An arginine halfway along a surface helix is the most distinctive feature of this site. Its long, positively charged side chain stands between an oily patch and a second arginine, so a binder must satisfy charge and grease side by side. The target is the anti-anti-sigma factor from Planctomicrobium piriforme, and the binder is a minibinder of 85 residues. Nothing here was measured: the structures are models, and each verdict on binding is a prediction that rests on how the modelled interface was scored.

Target sequence: MTGMQSSFFEVQQHGDVALLVLTPDRMTEEENLEQLDRDWVALTDTYQIRHIVLDLSAVQYMTSAAIAKLIALHRRLVRNEGQLVLCSLQPEVTGTLATSHLLSYFKVAGTPAEALALYA

Starting binder sequence: NDDDDEDERREEWYEESMELIEKWLEIIEDPKSSKRLSIFLIELAAGLIVILMDDVDEDGDEEKRDEVKDLAERLAKQYRKLAAQ

This is the structural model for those sequences.
Amino acid sequence: MTGMQSSFFEVQQHGDVALLVLTPDRMTEEENLEQLDRDWVALTDTYQIRHIVLDLSAVQYMTSAAIAKLIALHRRLVRNEGQLVLCSLQPEVTGTLATSHLLSYFKVAGTPAEALALYA
Amino acid sequence: NDDDDEDERREEWYEESMELIEKWLEIIEDPKSSKRLSIFLIELAAGLIVILMDDVDEDGDEEKRDEVKDLAERLAKQYRKLAAQ
Repeated sequence: MTGMQSSFFEVQQHGDVALLVLTPDRMTEEENLEQLDRDWVALTDTYQIRHIVLDLSAVQYMTSAAIAKLIALHRRLVRNEGQLVLCSLQPEVTGTLATSHLLSYFKVAGTPAEALALYA
Repeated sequence: NDDDDEDERREEWYEESMELIEKWLEIIEDPKSSKRLSIFLIELAAGLIVILMDDVDEDGDEEKRDEVKDLAERLAKQYRKLAAQ
């Protein structure tokens, strides 16, 4: 995975778990979301990553399009016998997921350490 | 073994996704829901339906294809109702 670069997240390897720290504070622009999705596809298809923790600590807001990309990532990981864990949700993002009934759909932890512990 | 686990996970994902779209459609169809929330959920449901349809077409499952098409038709009806307001 050392060759993987993205404008939208930093990668930290924790054994076979990839911790992705999202860098944008707003996940709104369609062209950026399409590139983010392509970067996630590369992780799952090219680098064969199956275990992801997605750290949303920088993310203040997500559109429906951004959430659809999260769902697509979840589906690709499930298809590859893997798992997605979200962590560090800010209040507005938590509220958006709650009103969309997605808090129980995704696996969510408070912190990256707690999320990584789910893979232990 | 891996094949049994994979089939079980894909079936669970399909069922969860169908239930989620049904829940969103109930909100969209509720006249008390705000237009902003309904549009947000319509867009989200459309995205998930595309993912589901691609998955179902890959599997060749005619029954699931019909189920997803029924949800897509309900969604399109609600979108047209909202656009007419």

That arginine is R75 of the target. On one side lie I67, A68, I71 and A72, the oily patch; on the other is R79, with the acidic E81 beyond it. S64, T96, S100, H101, L102 and Y105 complete the surface. The binder covers it with two helices. In helix 1, W13 packed on R75, L20 on H101, L102 and Y105, and W24 on L102. In helix 2, F40 and L44 covered the patch around I67, I51 sat on A72 and R75, and D55 and E58 formed salt bridges with R75 and R79. Each variant below changed two binder residues of the working design, the best one so far.

## Variant 1: R10->M and L44->F

This variant made one swap in each binder helix, R10->M in helix 1 and L44->F in helix 2. It is predicted to impair binding, so the working design stayed as it was. R10 had sat near the target's R79, like charge facing like, and M10 packed on V78 and R79 instead. L44 had packed on I67 and A68; F44 reached S64, I67, S100 and L102 but lost A68. Nearby, F40 let go of T63 and S64. The larger ring may have crowded its neighbours, though the pair cannot say which swap did the harm.

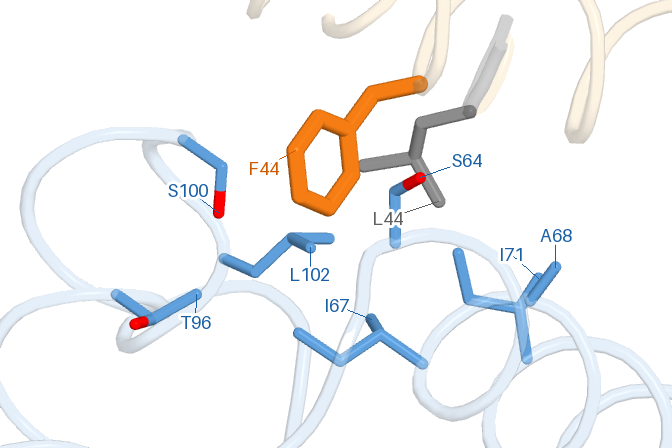
L44->F in the binder, with the old side chain in gray, the new one in orange and target residues including I67, A68 and L102 in blue. Throughout, dashed lines are the polar contacts of just the one model drawn; the description keeps to bonds found in a majority of the models.

## Variant 2: L20->V and L44->Q

Here L20->V shortened an oily side chain in helix 1, and L44->Q put a polar one into helix 2. Predicted affinity is far lower, and neither swap was kept. L20 had packed on H101, L102 and Y105, and L44 on I67 and A68. The model did not place the altered binder reliably, so there are no new contacts to compare. Both swaps removed oily surface from the interface, which plausibly weakened it, but their shares cannot be separated.

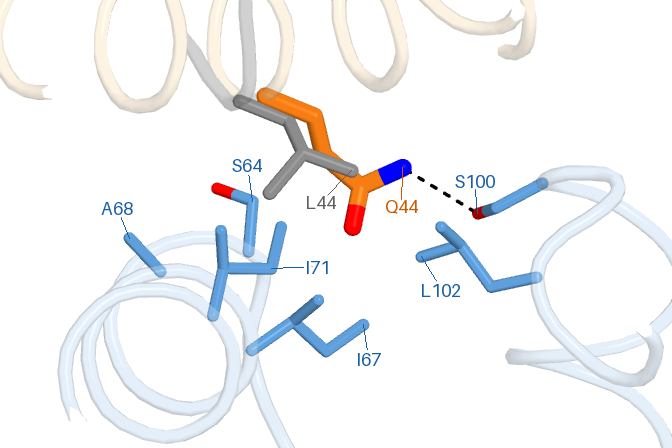
L44->Q in the binder, beside target residues S64, I67, A68 and L102.

## Variant 3: R9->Q and L44->H

R9->Q removed a charge from helix 1, while L44->H placed an aromatic but polar ring in helix 2. The variant comes out behind in the prediction, and the working design was unchanged. R9 had packed on E81 and hydrogen-bonded to its backbone; Q9 bonded to the backbone of G82 instead. H44 gained hydrogen bonds to S64 and S100 and still packed on I67, but A68 was lost and F40 released T63, S64 and I67. The new polar contacts perhaps did not repay the lost oily ones.

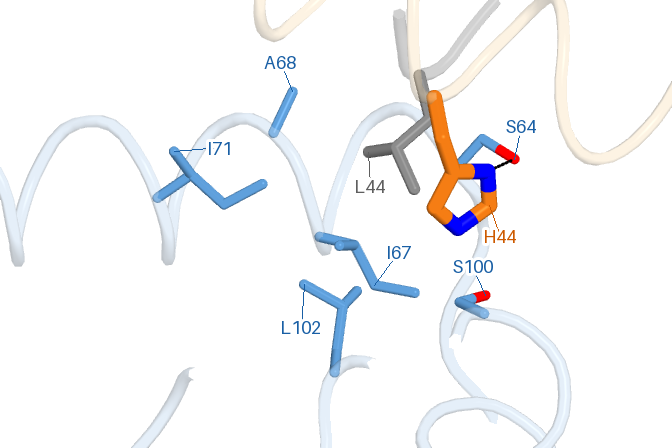
L44->H in the binder, beside target residues S64, I67, A68 and S100.

## Variant 4: L44->S and E58->H

Both swaps fell in helix 2: L44->S near its middle and E58->H further along. Binding is predicted to be impaired, and the pair was dropped. S44 made only a slight contact with S64, where L44 had covered I67 and A68. H58 grazed R79, where E58 had formed a salt bridge. Serine is too small and polar to replace leucine on an oily patch, and losing a negative charge beside an arginine could also cost something; the variant does not separate the two.

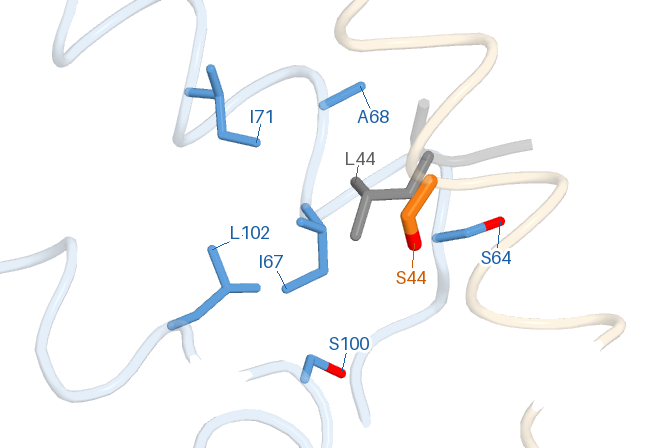
L44->S in the binder, beside target residues S64, I67 and A68.

## Variant 5: F40->W and D55->T

In helix 2, F40->W exchanged one aromatic residue for a larger one, and D55->T removed a negative charge. Predicted affinity is about the same, so the working design was retained. W40 kept every contact of F40, on T63, S64, I67 and T96, and added S100. T55 still packed on R75, with a hydrogen bond in place of D55's salt bridge. One aromatic side chain seems able to stand in for another here, and the partial replacement at R75 may explain why little was lost.

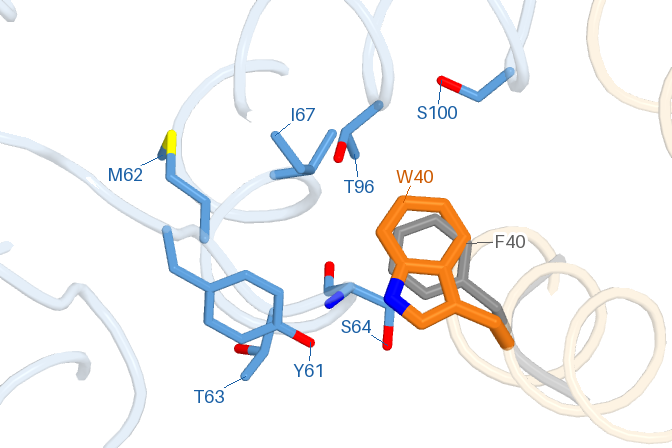
F40->W in the binder, beside target residues T63, S64, I67, T96 and S100.

## Variant 6: R9->N and W24->N

Two helix 1 residues became asparagine, R9->N near the start and W24->N near the end. The prediction shows no real change, and neither swap was carried forward. N9 lost R9's contacts with E81 and only brushed V78. N24 kept W24's hydrogen bond to the backbone of S100 but gave up packing on L102 for packing on S100. Elsewhere, S17 gained a hydrogen bond to Y105 and E58 a salt bridge with R75, which might have offset the losses.

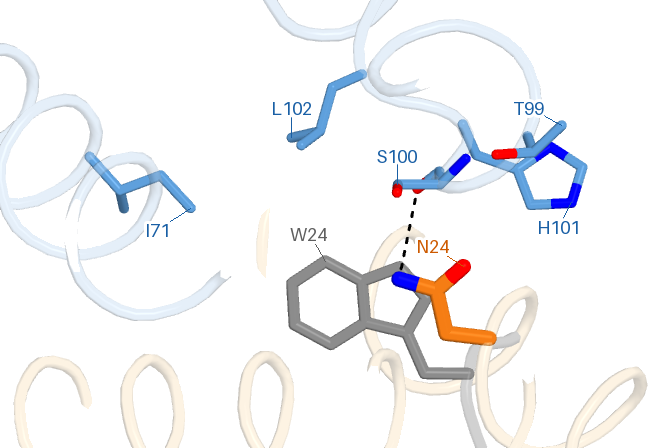
W24->N in the binder, beside target residues S100, H101 and L102.

## Variant 7: I51->M and E67->Q

I51->M changed an oily residue in helix 2, and E67->Q removed a charge in helix 3. This variant is predicted to improve binding by a large margin, and both swaps entered the working design. I51 had packed on A72 and R75; M51 kept both and added I71. Residue 67 had no steady contact with the target before or after. Methionine's long, oily side chain probably suits a spot where the patch meets R75, although E67->Q was never tested apart from it.

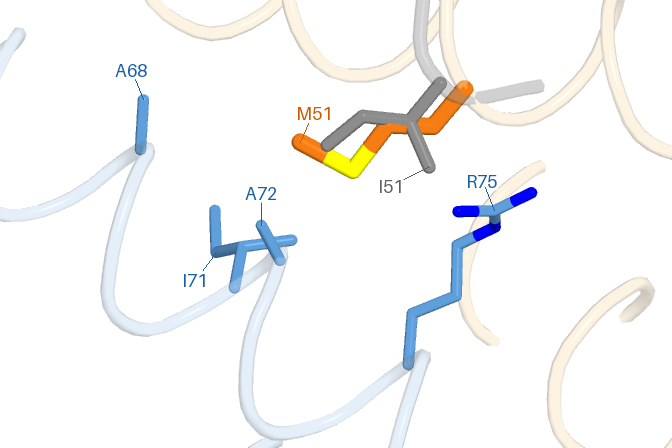
I51->M in the binder, beside target residues A68, I71, A72 and R75.

## Variant 8: E16->W and L44->M

E16->W brought a large aromatic residue into helix 1, and L44->M exchanged one oily residue for another in helix 2. It falls far behind in the prediction, so the working design kept E16 and L44. W16 packed on L102 and Y105, where E16 had made little contact. M44 held S64 and I67 and gained L102, but lost A68. Meanwhile L20 lost its packing on Y105 and S17 its hydrogen bond there. The bulky tryptophan may have displaced these neighbours, but the contacts alone do not account for so large a drop.

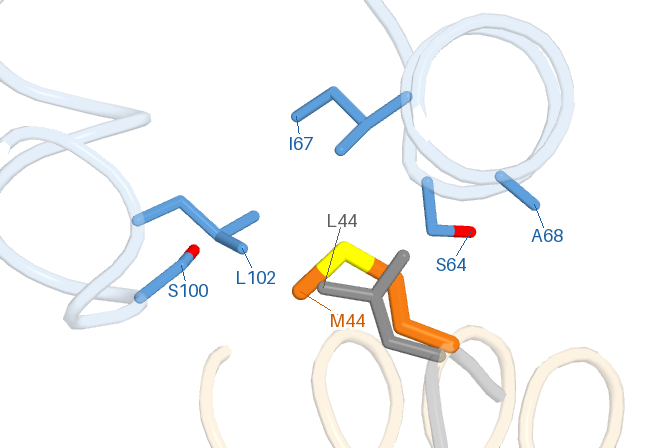
L44->M in the binder, beside target residues S64, I67, A68 and L102.

## Variant 9: E43->N and E58->K

Two acidic residues of helix 2 were replaced, E43->N near the patch and E58->K near the arginines. Predicted affinity is lower, and the working design remained in place. N43 barely met S64, to which E43 had hydrogen-bonded. K58 put a positive charge close to R75 and R79, where E58 had formed a salt bridge with R79. Like charges repel, which is a likely part of the loss, though E43->N may have contributed.

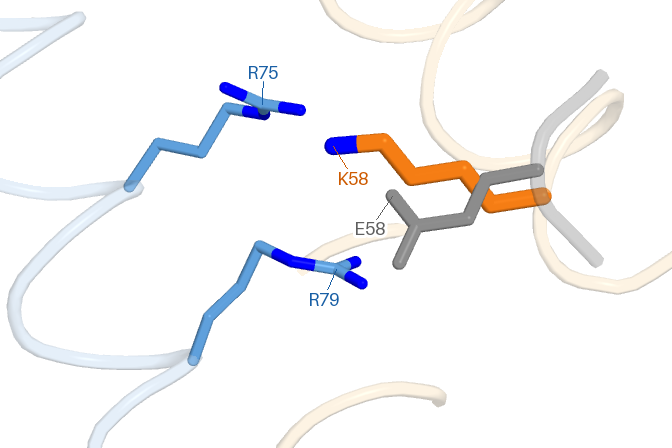
E58->K in the binder, beside target residues R75 and R79.

## Variant 10: S38->V and F40->A

Both swaps lay early in helix 2: S38->V, away from the target, and F40->A, on the patch. The prediction barely moved, and the working design stood. A40 kept only a faint contact with S64 after F40 had covered T63, S64, I67 and T96. L41 also lost S100, and E43 its hydrogen bond to S64, while L37 gained packing on T99. So many lost contacts would suggest a penalty; the contacts do not explain why none was predicted.

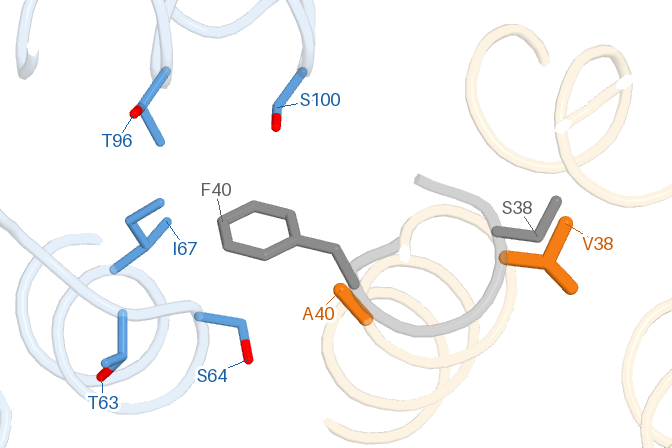
F40->A and S38->V in the binder, beside target residues T63, S64, I67 and T96.

## Variant 11: E6->Y and W13->E

In helix 1, E6->Y removed a negative charge and W13->E introduced one. The variant comes out level with the working design, which was not replaced. E6 had sat against E81, like charge to like; Y6 only grazed R79. W13 had packed on R75 and V78 and hydrogen-bonded to Y105, whereas E13 formed salt bridges with R75 and R79. R9 gained a salt bridge with E81, but S17 lost its bond to Y105 and M51 its packing on I71. New charge pairs may simply have balanced lost packing.

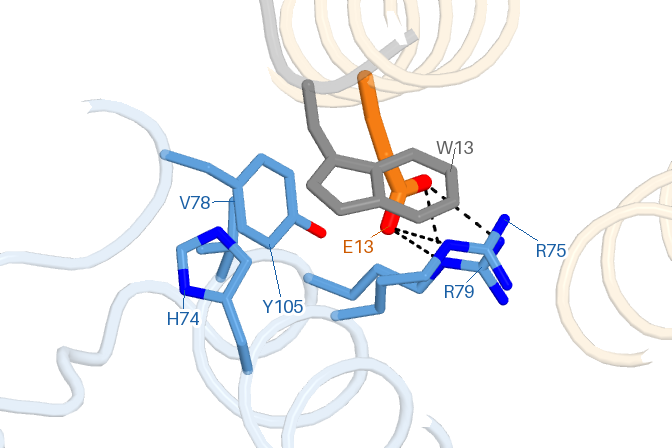
W13->E in the binder, beside target residues R75, V78, R79 and Y105.

## Variant 12: W13->Q and S17->D

Two helix 1 residues facing the same region were changed, W13->Q and S17->D. The variant is predicted to improve binding, and both swaps were carried forward. Q13 gave up W13's contacts with V78 and Y105 but kept packing on R75 and gained a hydrogen bond to its backbone. D17 kept S17's hydrogen bond to Y105 and added a salt bridge with R75. A negative charge beside an arginine is a sensible source of the gain, though the two swaps were made together.

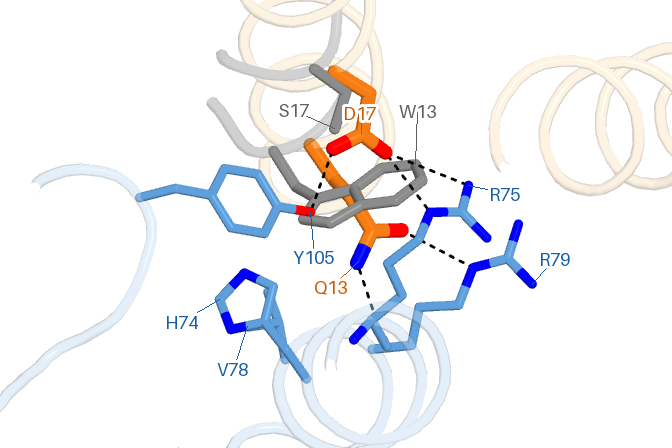
W13->Q and S17->D in the binder, beside target residues H74, R75, V78 and Y105.

## Variant 13: E16->I and G47->A

E16->I replaced a charged residue with an oily one in helix 1, and G47->A added a small side chain in helix 2. Predicted affinity is higher again, and the pair joined the working design. I16 packed on Y105, as E16 had, while A47 just touched A68. Q13 exchanged its packing on R75 for a hydrogen bond to H74, and L44 regained A68. An oily side chain plausibly suits the ring of Y105 better than a charged one, but alanine, which generally favours helices, could have helped too.

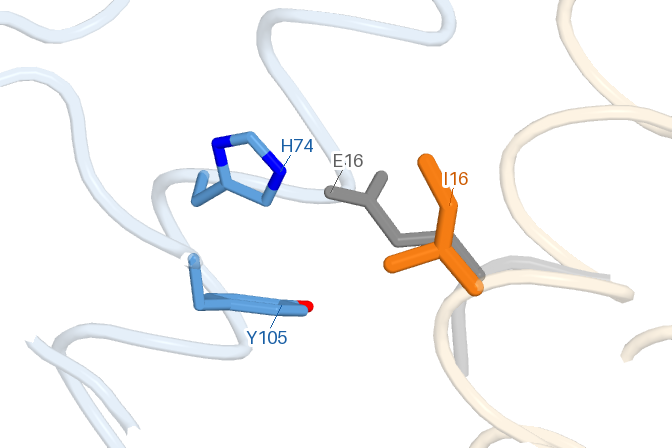
E16->I in the binder, beside target residues H74 and Y105.

## Variant 14: L20->M and I27->F

These helix 1 swaps, L20->M and I27->F, each exchanged one oily residue for another. The prediction is essentially unchanged, and the working design was kept. M20 packed on H101, L102 and Y105 exactly as L20 had. F27 lost the faint touch that I27 had made on H101. Similar size and oiliness probably explain why methionine could substitute at position 20.

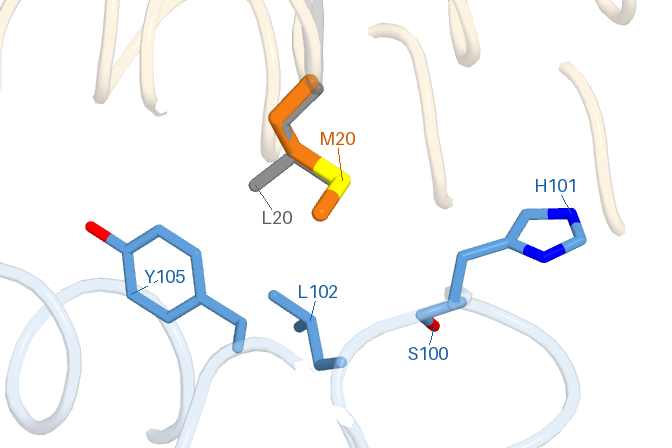
L20->M in the binder, beside target residues H101, L102 and Y105.

## Variant 15: D70->E and K77->G

Both swaps were in helix 3, D70->E and K77->G. Predicted affinity held steady, and neither was adopted. No residue at either position, old or new, made a steady contact with the target, which fits the lack of effect.

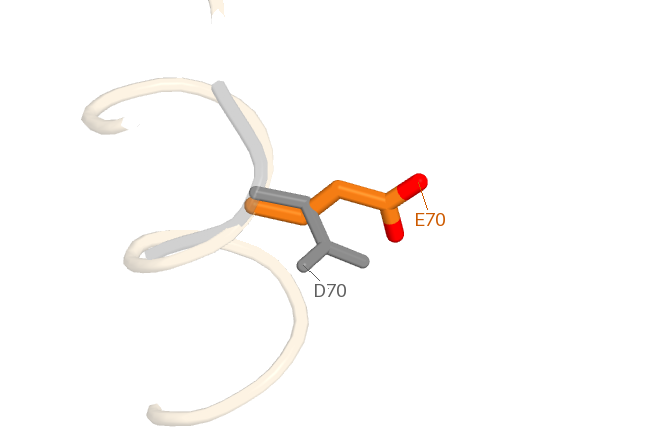
D70->E in the binder, with no target residue close enough to be drawn.

## Variant 16: M18->K and L52->M

M18->K put a charge in helix 1, and L52->M changed an oily residue in helix 2. The variant is predicted to bind about as well as the working design, which was left alone. Position 18 had no steady contact either way, and M52 touched R75 as lightly as L52 had. L48 gained packing on R75, without a visible benefit.

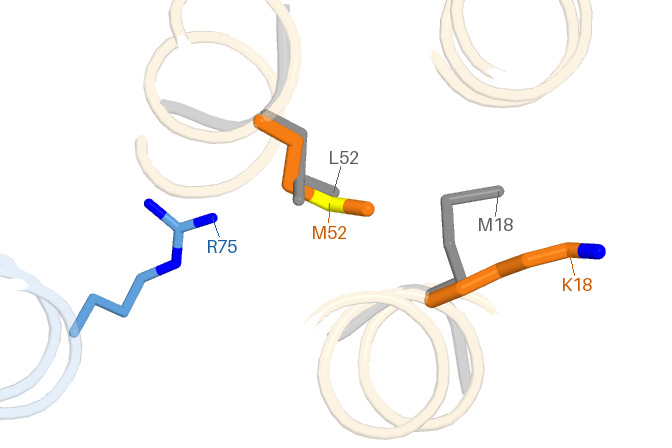
L52->M and M18->K in the binder, beside target residue R75.

## Variant 17: N1->S and F40->L

N1->S altered the loop at the binder's start, and F40->L replaced an aromatic residue in helix 2 with a smaller oily one. Neither improved nor impaired binding is predicted, and the working design did not change. Residue 1 made no steady contact. L40 packed only on S64, losing T63, I67 and T96; L44 also lost A68, while L37 gained T99 and E43 packed on S64. These small gains may have compensated.

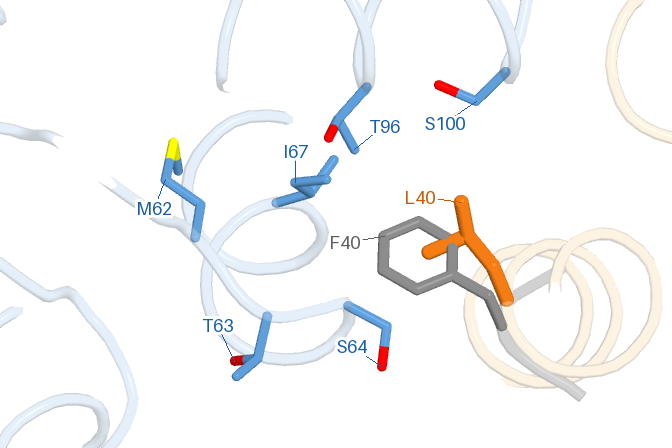
F40->L in the binder, beside target residues T63, S64, I67 and T96.

## The final design and its lessons

The best design overall is the one reached at variant 13, carrying I51->M, E67->Q, W13->Q, S17->D, E16->I and G47->A. It is predicted to bind far better than the starting binder.

Final binder sequence: NDDDDEDERREEQYEIDMELIEKWLEIIEDPKSSKRLSIFLIELAAALIVMLMDDVDEDGDEEKRDQVKDLAERLAKQYRKLAAQ

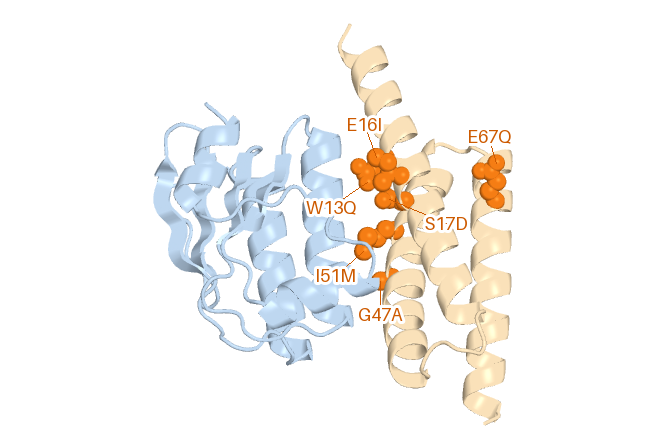
The whole final complex, with the target in pale blue, the binder in pale orange and the changed side chains as orange spheres.

The predictions favor a binder that treats this site as an oily patch bordered by positive charge. On the patch, position 44 appears to want leucine: F, Q, H, S and M all came out behind, though always with a second swap. Position 51 favors methionine, which spans I71, A72 and R75. Position 40 is more forgiving, since W, A and L all left the prediction level, even when contacts were lost.

Around R75 and R79, negative side chains are the better choice. D17 and D55 both form salt bridges there in the final model, although D55->T, paired with F40->W, cost nothing. At position 58, a lysine is best avoided, and histidine also came in a losing pair. Position 13 accepted E without change and did better as Q, in company with D17.

Near Y105, H101 and L102, oily side chains of moderate size fit best. I16 arrived with a gain, W16 with a large loss, and position 20 took L or M equally well, while V20 appeared only in a failing pair. W24 is not proven essential, since W24->N changed little. Helix 3 positions without target contact offer little to work with: D70->E and K77->G had no effect, and E67->Q came only alongside I51->M.